# Reshaping a nanobody against a Myb-like domain

The target is a Myb-like domain-containing protein from Pentapetalae, possibly just one domain of it, and the binder is a nanobody (VHH). All structures and outcomes here are computed by a model that rates the interface, and none is measured.

Target sequence: MTKVWFSTYPAIPQLRRKKLPWTREEEEKLKEGFQMYSSLNEKSIPWKNILDYGESVFQKGRTPMDLKDKWRNICKGSLKL

Starting design: QVQLVESGGGSVQPGESLRLSCQASGRDLDLIYMAWYRQAPGKQRELVARIDAFGSTTYGDSAWGRFTISRDNTRNTVYLQMTSLNVEDTAVYYCNGRFASPDPDSRVYDYWGRGTQVTVSS

In silico complex, binder last:
């Protein structure tokens, strides 16, 4: 499958769009990826690896920071110091 | 600095039950998971149970079916409910916690409690 090459100047509108709501499917993939990667004794949570793991499910435009923010929101009310 | 304090250890007879508690306190960090490990004399430390921030649990082979890990977020406390205890469960039980910095780098920190003794004997 051949992808079309874009110019060296990415379109600015990508940064202006509001994130769409998280779907249940995305949330479940996040939990799955978190469980898979958080127990591997990493020095930090590898949000990029989790994003790549769920590439087929996460909405286009999700970033590692979006995953971290969602994780923190899901963990609201969890054991937190 | 995070401090983990275990309690609830003690001496019981075979077939009895015991509940361990681990209370976490300290700096502003996000939970990755809390876990119970144990170490019997002459043996390596082994995982007993783990509960992550989403509430997913994992059990070690020796605990499966008899022990239950749970979490009370209002008290920052994790429990290990142990049932049908036998002499092979005699060990020091350690609380372990893994946490992430809320900063963008998501730095990970591991903490251990001092342990609580569980003794099962007739």
């Amino acid at each position: 499958m051949t992808k079309v090459w874009f110019s060296t100047y990415p379109a600015i509108p990508q940064l202006r769009r509001k994130k769409l709501p998280w779907t249940r499917e995305e949330e479940e993939k996040l939990k799955e990826g978190f469980q898979m990667y958080s127990s591997l004794n990493e020095k930090s949570i590898p949000w990029k690896n989790i994003l790549d793991y769920g590439e087929s499910v996460f909405q286009k435009g999700r970033t590692p920071m979006d995953l971290k923010d969602k994780w923190r929101n899901i963990c609201k009310g969890s054991l937190k110091l | 600095q995070v401090q983990l304090v275990e309690s609830g250890g003690g001496s019981v007879q075979p077939g009895e039950s015991l509940r361990l508690s681990c209370q976490a306190s300290g700096r502003d960090l996000d939970l990755i998971y809390m876990a119970w490990y144990r170490q019997a004399p002459g043996k390596q430390r082994e995982l007993v149970a783990r509960i992550d921030a989403f509430g997913s649990t994992t059990y070690g082979d020796s605990a499966w079916g008899r022990f239950t890990i749970s979490r009370d977020n209002t008290r920052n406390t994790v429990y290990l409910q142990m049932t049908s205890l036998n002499v092979e469960d005699t060990a020091v039980y350690y609380c372990n916690g893994r946490f992430a910095s809320p900063d963008p780098d998501s730095r990970v920190y591991d903490y251990w409690g001092r342990g609580t003794q569980v003794t099962v004997s007739s």

Residues are numbered sequentially along each chain, without an antibody numbering scheme.

The starting design lies across both helices and loops of the target. In the helical region, Phe54 of the binder's CDR2 loop rests against target Lys31, Phe34, Trp71 and Ile74, while Asp30 of CDR1 forms a salt bridge with target Arg72. The target's C-terminal tail reaches toward the framework, with its Leu79 against binder Leu31 and Met34, and its Leu81 against binder Val2, Ala24 and Phe99. In CDR3, Ser106 and Val108 hydrogen-bond, main chain to main chain, with target Ile45 and Lys43 respectively.

Each round makes substitutions in the best design so far, the incumbent, and is compared with it.

## 1. Gly26Trp, Ile32Thr and Arg50Leu

Together, Gly26Trp, Ile32Thr and Arg50Leu score below the starting design, which remains the incumbent. Ile32 in CDR1 originally lies against target Phe34 and Ile45, whereas Gly26 (CDR1) and Arg50 (CDR2) only graze the target. A smaller, polar threonine may suit that hydrophobic patch poorly, but the variant cannot be placed reliably and no single substitution can be blamed.

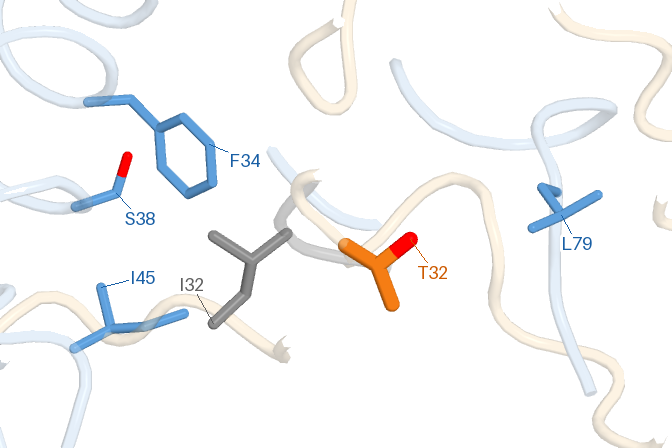
Ile32Thr is overlaid on the earlier pose, with the old side chain gray, the new one orange, and target Phe34, Ser38, Ile45 and Leu79 blue. Throughout, dashed lines are the polar contacts of just the one model drawn; a bond that most other predictions lack is treated as absent in the text.

## 2. Phe99Ile, Pro102Gly and Ser106Thr

The CDR3 substitutions Phe99Ile, Pro102Gly and Ser106Thr bring a predicted loss and are dropped. In the incumbent, Phe99 meets target Leu81, the Pro102 backbone hydrogen-bonds to target Lys68, and Ser106 bonds to target Ile45, Trp47 and Lys68. Trading rigid proline for flexible glycine could loosen the loop, though the new binding geometry is too uncertain to tell.

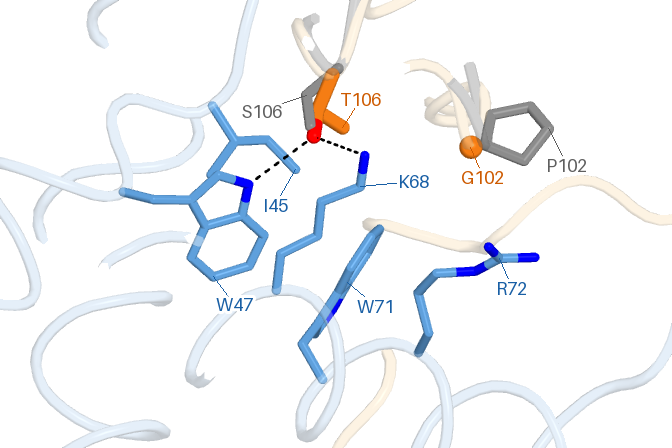
Ser106Thr and Pro102Gly appear with target Ile45, Trp47, Lys68, Trp71 and Arg72.

## 3. Tyr33Phe

Tyr33Phe leaves the prediction essentially unchanged, so tyrosine stays. This CDR1 residue brushes target Ser38 and Ser39, and phenylalanine keeps only the faint contact with Ser39. The hydroxyl group appears to contribute little in this design.

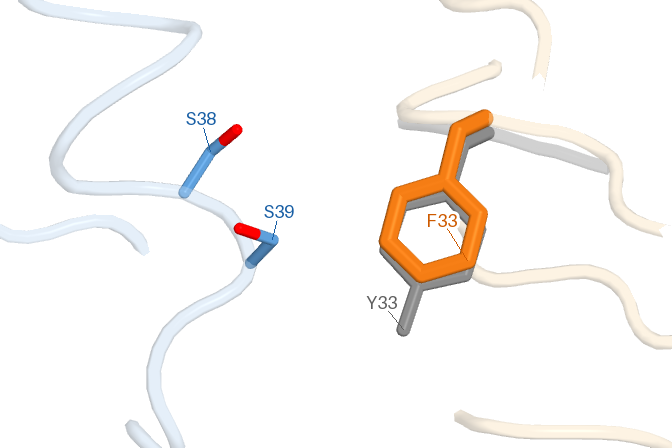
Tyr33Phe is shown beside target Ser38 and Ser39.

## 4. Arg27Glu, Asp28Glu and Arg50Gly

With Arg27Glu, Asp28Glu and Arg50Gly, the variant scores about level with the incumbent and is not adopted. Arg27 and Asp28 in CDR1 skim target Leu81, and Arg50 in CDR2 skims target Ser39. Afterward only Glu28 keeps its light contact. Tolerance of so large a change in charge suggests that these side chains are peripheral.

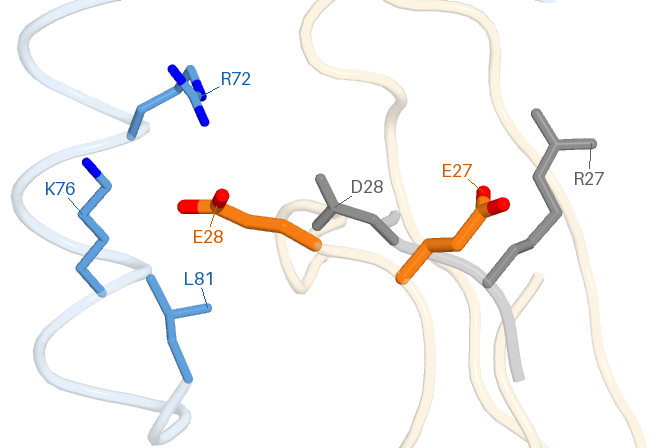
Asp28Glu and Arg27Glu are drawn with target Arg72, Lys76 and Leu81.

## 5. Leu31Val

The predicted effect of Leu31Val is neutral, and leucine is retained. Both residues contact target Leu79 from CDR1. Valine is shorter but still hydrophobic, which seems sufficient for this contact.

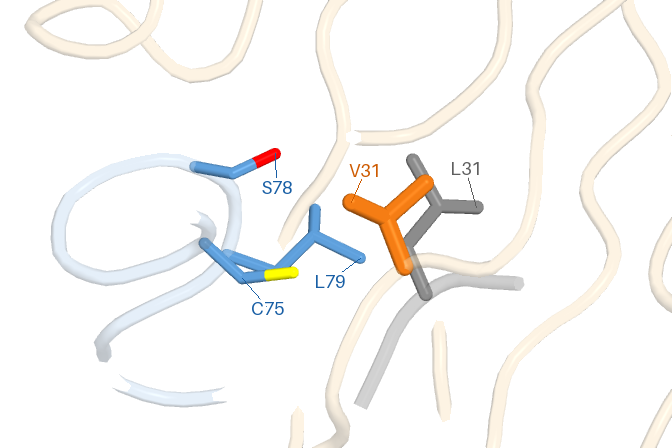
Leu31Val is shown with target Cys75, Ser78 and Leu79.

## 6. Leu29Phe

Leu29Phe gives a predicted gain and enters the incumbent. Leucine at this CDR1 position only grazes target Lys80 and Leu81. With phenylalanine, the backbones of binder residues 28 and 29 both hydrogen-bond to the Leu81 backbone. The binder's Leu31 backbone also bonds to target Trp71, and its Asp52 meets target Phe34.

In exchange, binder Pro102 and Asp103 lose their backbone bonds to target Lys68, and Asp30 no longer nestles against target Arg72. Because the new bonds use the binder's main chain, the ring probably acts indirectly, settling CDR1 into a shape that pairs with the tail.

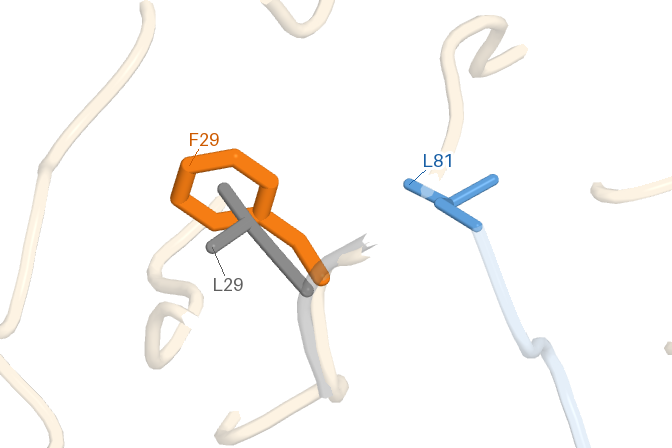
Leu29Phe appears next to target Leu81.

## 7. Leu31Phe

Leu31Phe is strongly disfavored by the calculation, so the incumbent stands. Leu31 touches target Leu79 and bonds through its backbone to target Trp71, while the variant has no dependable placement. The larger ring may be hard to accommodate among these particular neighbors, but there are no new contacts to confirm that.

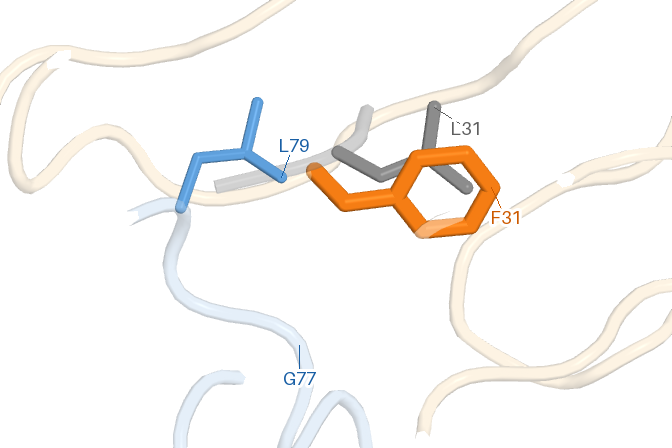
Leu31Phe is drawn with target Gly77 and Leu79.

## 8. Phe29Val, Leu31Ile and Ser106Arg

Combining Phe29Val, Leu31Ile and Ser106Arg has a negative predicted effect, and none is kept. Val29 touches target Leu81 but lacks the backbone bond of Phe29. Ile31 gives up the contacts with target Leu79 and the bond to Trp71, retaining only glancing interactions.

In CDR3, serine's hydrogen bond to target Lys68 gives way to an arginine that lies against Arg72 and puts positive charge near both. Repulsion and a looser CDR1 are each plausible causes, and this round cannot separate them.

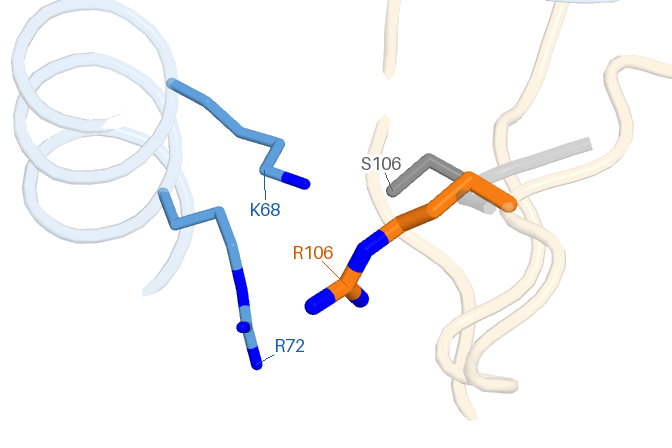
Ser106Arg is shown with target Lys68 and Arg72.

## 9. Phe99Tyr

Phe99Tyr scores below the incumbent and is set aside. Either ring reaches target Leu81 from CDR3, but with tyrosine, Leu81 loses its contact with binder Ala24 and its backbone bond to binder Asp28. The added hydroxyl may disturb the tail's hydrophobic seat, at a cost that a new contact between binder Ile32 and target Trp71 does not recover.

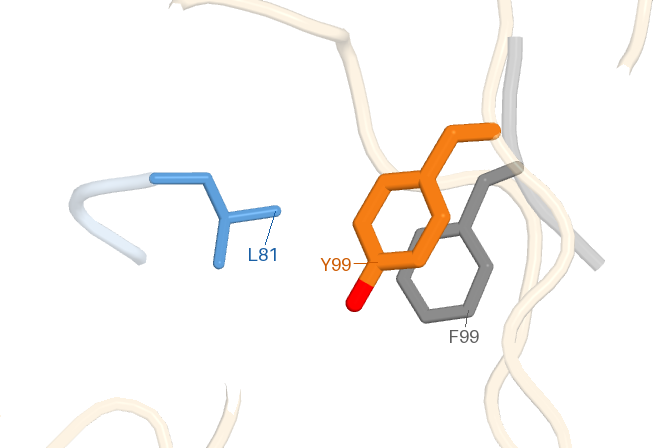
Phe99Tyr appears beside target Leu81.

## 10. Leu31Phe, Ala53Ser and Ala100Glu

A large predicted gain follows from Leu31Phe, Ala53Ser and Ala100Glu, and all three are carried forward. In CDR3, Ala100 rests on target Trp71, whereas Glu100 forms salt bridges with target Lys68 and Arg72, complementing that basic patch. In CDR2, the faint contacts of Ala53 give way to a serine that hydrogen-bonds to Trp71 and sits against target Cys75.

Phe31 keeps the contact with target Leu79 but loses the backbone bond to Trp71, which binder Ile32 now touches. Leu31Phe alone is strongly disfavored in round 7, so its partners here either accommodate the ring or outweigh its cost. The new polar contacts are an attractive explanation for the gain, but the credit belongs to the set.

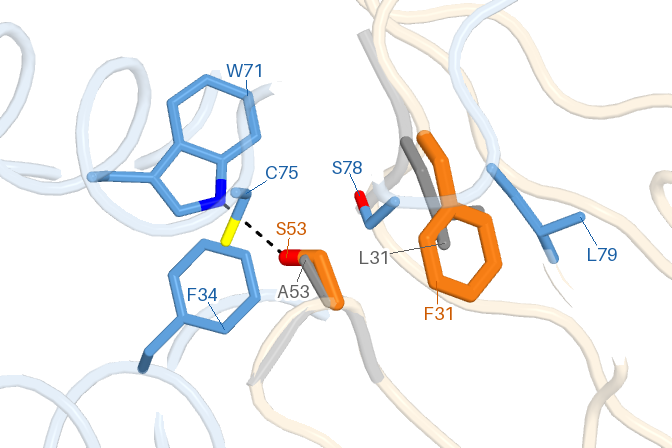
Ala53Ser and Leu31Phe are shown among target Phe34, Trp71, Cys75, Ser78 and Leu79.

## 11. Phe54Leu

Phe54Leu scores far below the new incumbent and is discarded. The CDR2 phenylalanine spans target Leu30, Lys31, Phe34, Trp71, Ile74 and Cys75, of which leucine keeps only Trp71. Binder Ile32 also loses hold of Phe34 and Trp71. A broad, flat ring apparently fills this largely hydrophobic site between helices and supports its neighbors as a smaller aliphatic group cannot.

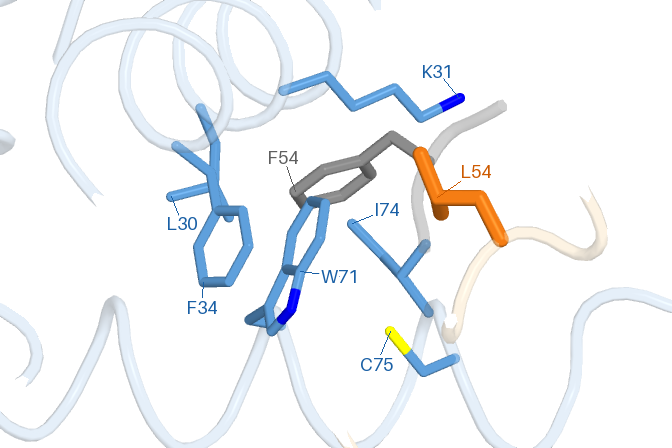
Phe54Leu is drawn with target Leu30, Lys31, Phe34, Trp71, Ile74 and Cys75.

## 12. Phe31Pro

The predicted effect of Phe31Pro is strongly negative, so phenylalanine stays. Proline gives up the contact with target Leu79 and merely brushes Trp71 and Cys75. It also restricts the backbone and lacks an amide hydrogen. Since the small valine is tolerated in round 5, albeit in an earlier design, distortion of CDR1 may matter more than lost bulk.

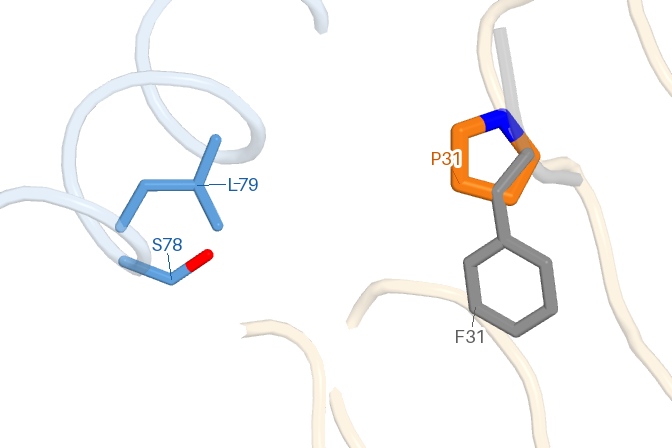
Phe31Pro appears with target Ser78 and Leu79.

## 13. Val108Ile

Val108Ile is disfavored by the calculation and is not retained. Both CDR3 residues lie against target Lys43 and Ser44, but isoleucine loses the main-chain hydrogen bond to Lys43. One extra carbon may be enough to hold the backbones apart, even though the substitution looks conservative.

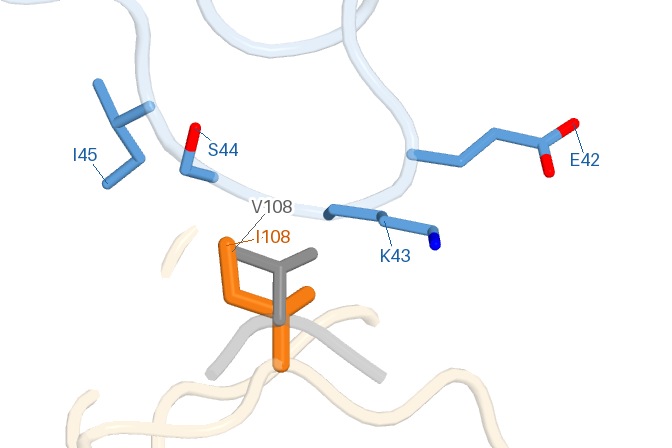
Val108Ile is shown alongside target Glu42, Lys43, Ser44 and Ile45.

## 14. Phe99Leu

Phe99Leu produces a predicted loss, leaving the incumbent in place. Leucine loses the ring's contact with target Leu81 and only skims Leu79, although binder Asn76 gains a bond to the backbone of target Lys80. Taken with round 9, this suggests that the site prefers both the reach of an aromatic ring and a nonpolar tip.

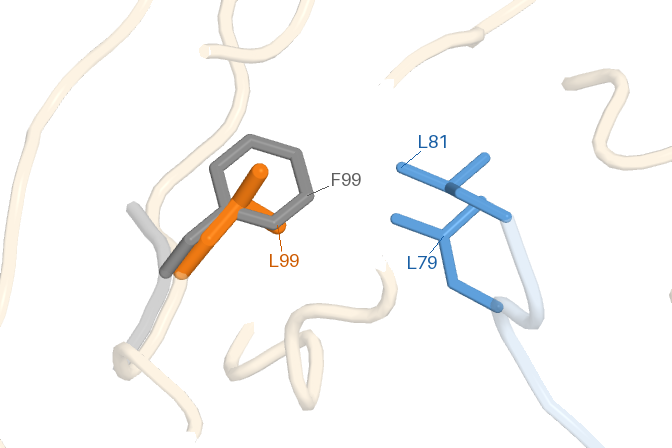
Phe99Leu is drawn with target Leu79 and Leu81.

## 15. Asp28Thr

With Asp28Thr the design scores below the incumbent, and aspartate remains. The backbone bond from this CDR1 position to target Leu81 fades to a glancing contact. Threonine branches close to the main chain and may alter its conformation. The neutral result with Glu28 in round 4 fits this reading, as glutamate has no such branch and that round precedes the bond's appearance.

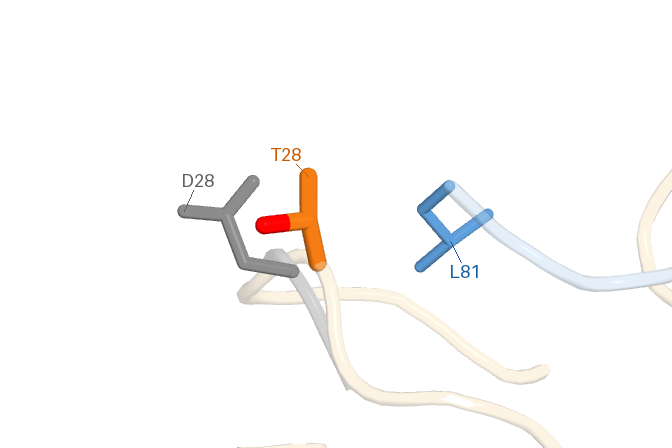
Asp28Thr is shown next to target Leu81.

## 16. Asp52Trp

The calculation disfavors Asp52Trp, which is dropped. Tryptophan keeps the contact with target Phe34 and extends to Gln35. However, binder Thr57 and Thr58 lose their hydrogen bonds to Gln35, while Ser56 swaps a packing contact with it for a hydrogen bond. The bulky indole seems to disrupt CDR2's polar network around this glutamine.

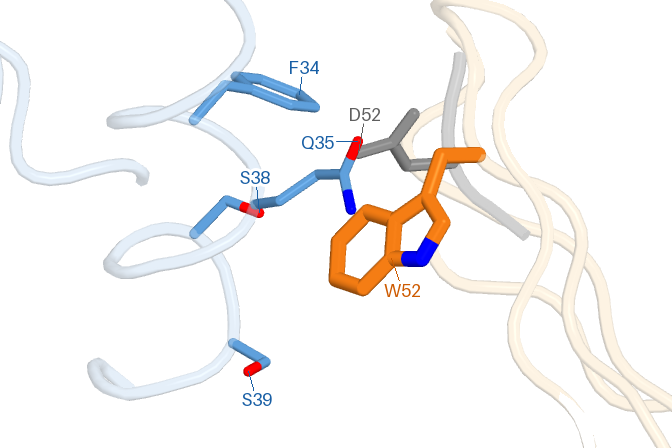
Asp52Trp appears with target Phe34, Gln35, Ser38 and Ser39.

## 17. Ser56Arg, Arg98Asn and Asp103Asn

Ser56Arg, Arg98Asn and Asp103Asn together cause a large predicted loss and are not adopted. In the incumbent, Ser56 of CDR2 touches target Gln35. In CDR3, Arg98 bonds to the backbone of target Ser38 and Asn41, and Asp103 forms a salt bridge with target Arg72. Added bulk at 56, shorter reach at 98 and lost charge at 103 could each matter, but the variant's position is too uncertain to distinguish them.

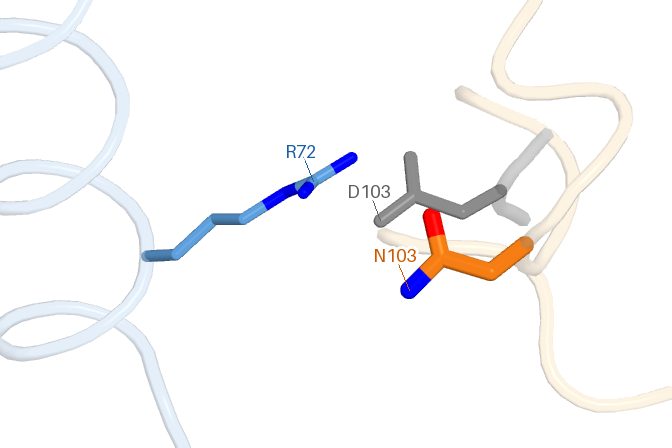
Asp103Asn is overlaid on the earlier pose beside target Arg72.

## The final design

The overall best is the design from round 10, carrying Leu29Phe, Leu31Phe, Ala53Ser and Ala100Glu. It scores far above the start, and its interface is predicted with moderate confidence.

Final sequence: QVQLVESGGGSVQPGESLRLSCQASGRDFDFIYMAWYRQAPGKQRELVARIDSFGSTTYGDSAWGRFTISRDNTRNTVYLQMTSLNVEDTAVYYCNGRFESPDPDSRVYDYWGRGTQVTVSS

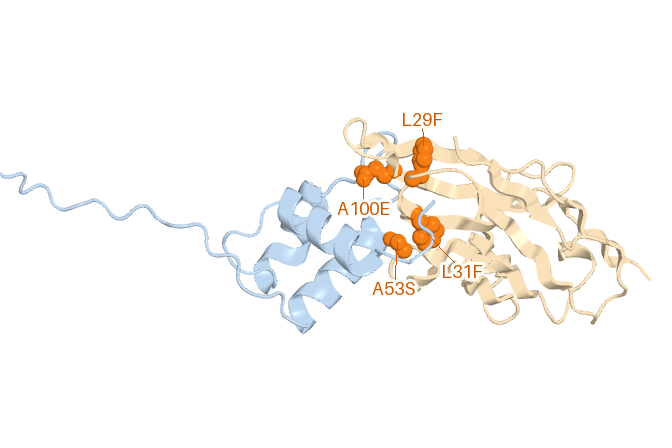
The whole final complex shows the target in pale blue, the binder in pale orange, and the side chains that differ from the start as orange spheres.

## What this target wants from a binder

At the target's helices, the predictions favor a broad aromatic side chain at binder position 54, with hydrophobic Ile32 nearby on target Phe34 and Trp71. The basic patch of target Lys68 and Arg72 is matched by acidic binder residues Asp30, Glu100 and Asp103. Support for Glu100, the small hydrogen-bonding Ser53 and Phe31 applies to them as a group.

At the target's tail, the predictions favor phenylalanine at binder positions 29 and 99, a hydrophobic residue at 31 that reaches target Leu79, and Asp28 in a loop shaped to pair with the Leu81 backbone. Elsewhere they favor keeping binder Val108 and its backbone bond, along with compact polar CDR2 residues around target Gln35. Binder Arg98 also reaches the target backbone, though its contribution is never isolated.

The calculation disfavors leucine at binder position 54, tyrosine or leucine at 99, proline at 31, threonine at 28, and extra bulk at 52 or 108. Phe31 without its partner substitutions is also best avoided, as, more tentatively, is positive charge facing target Lys68 and Arg72.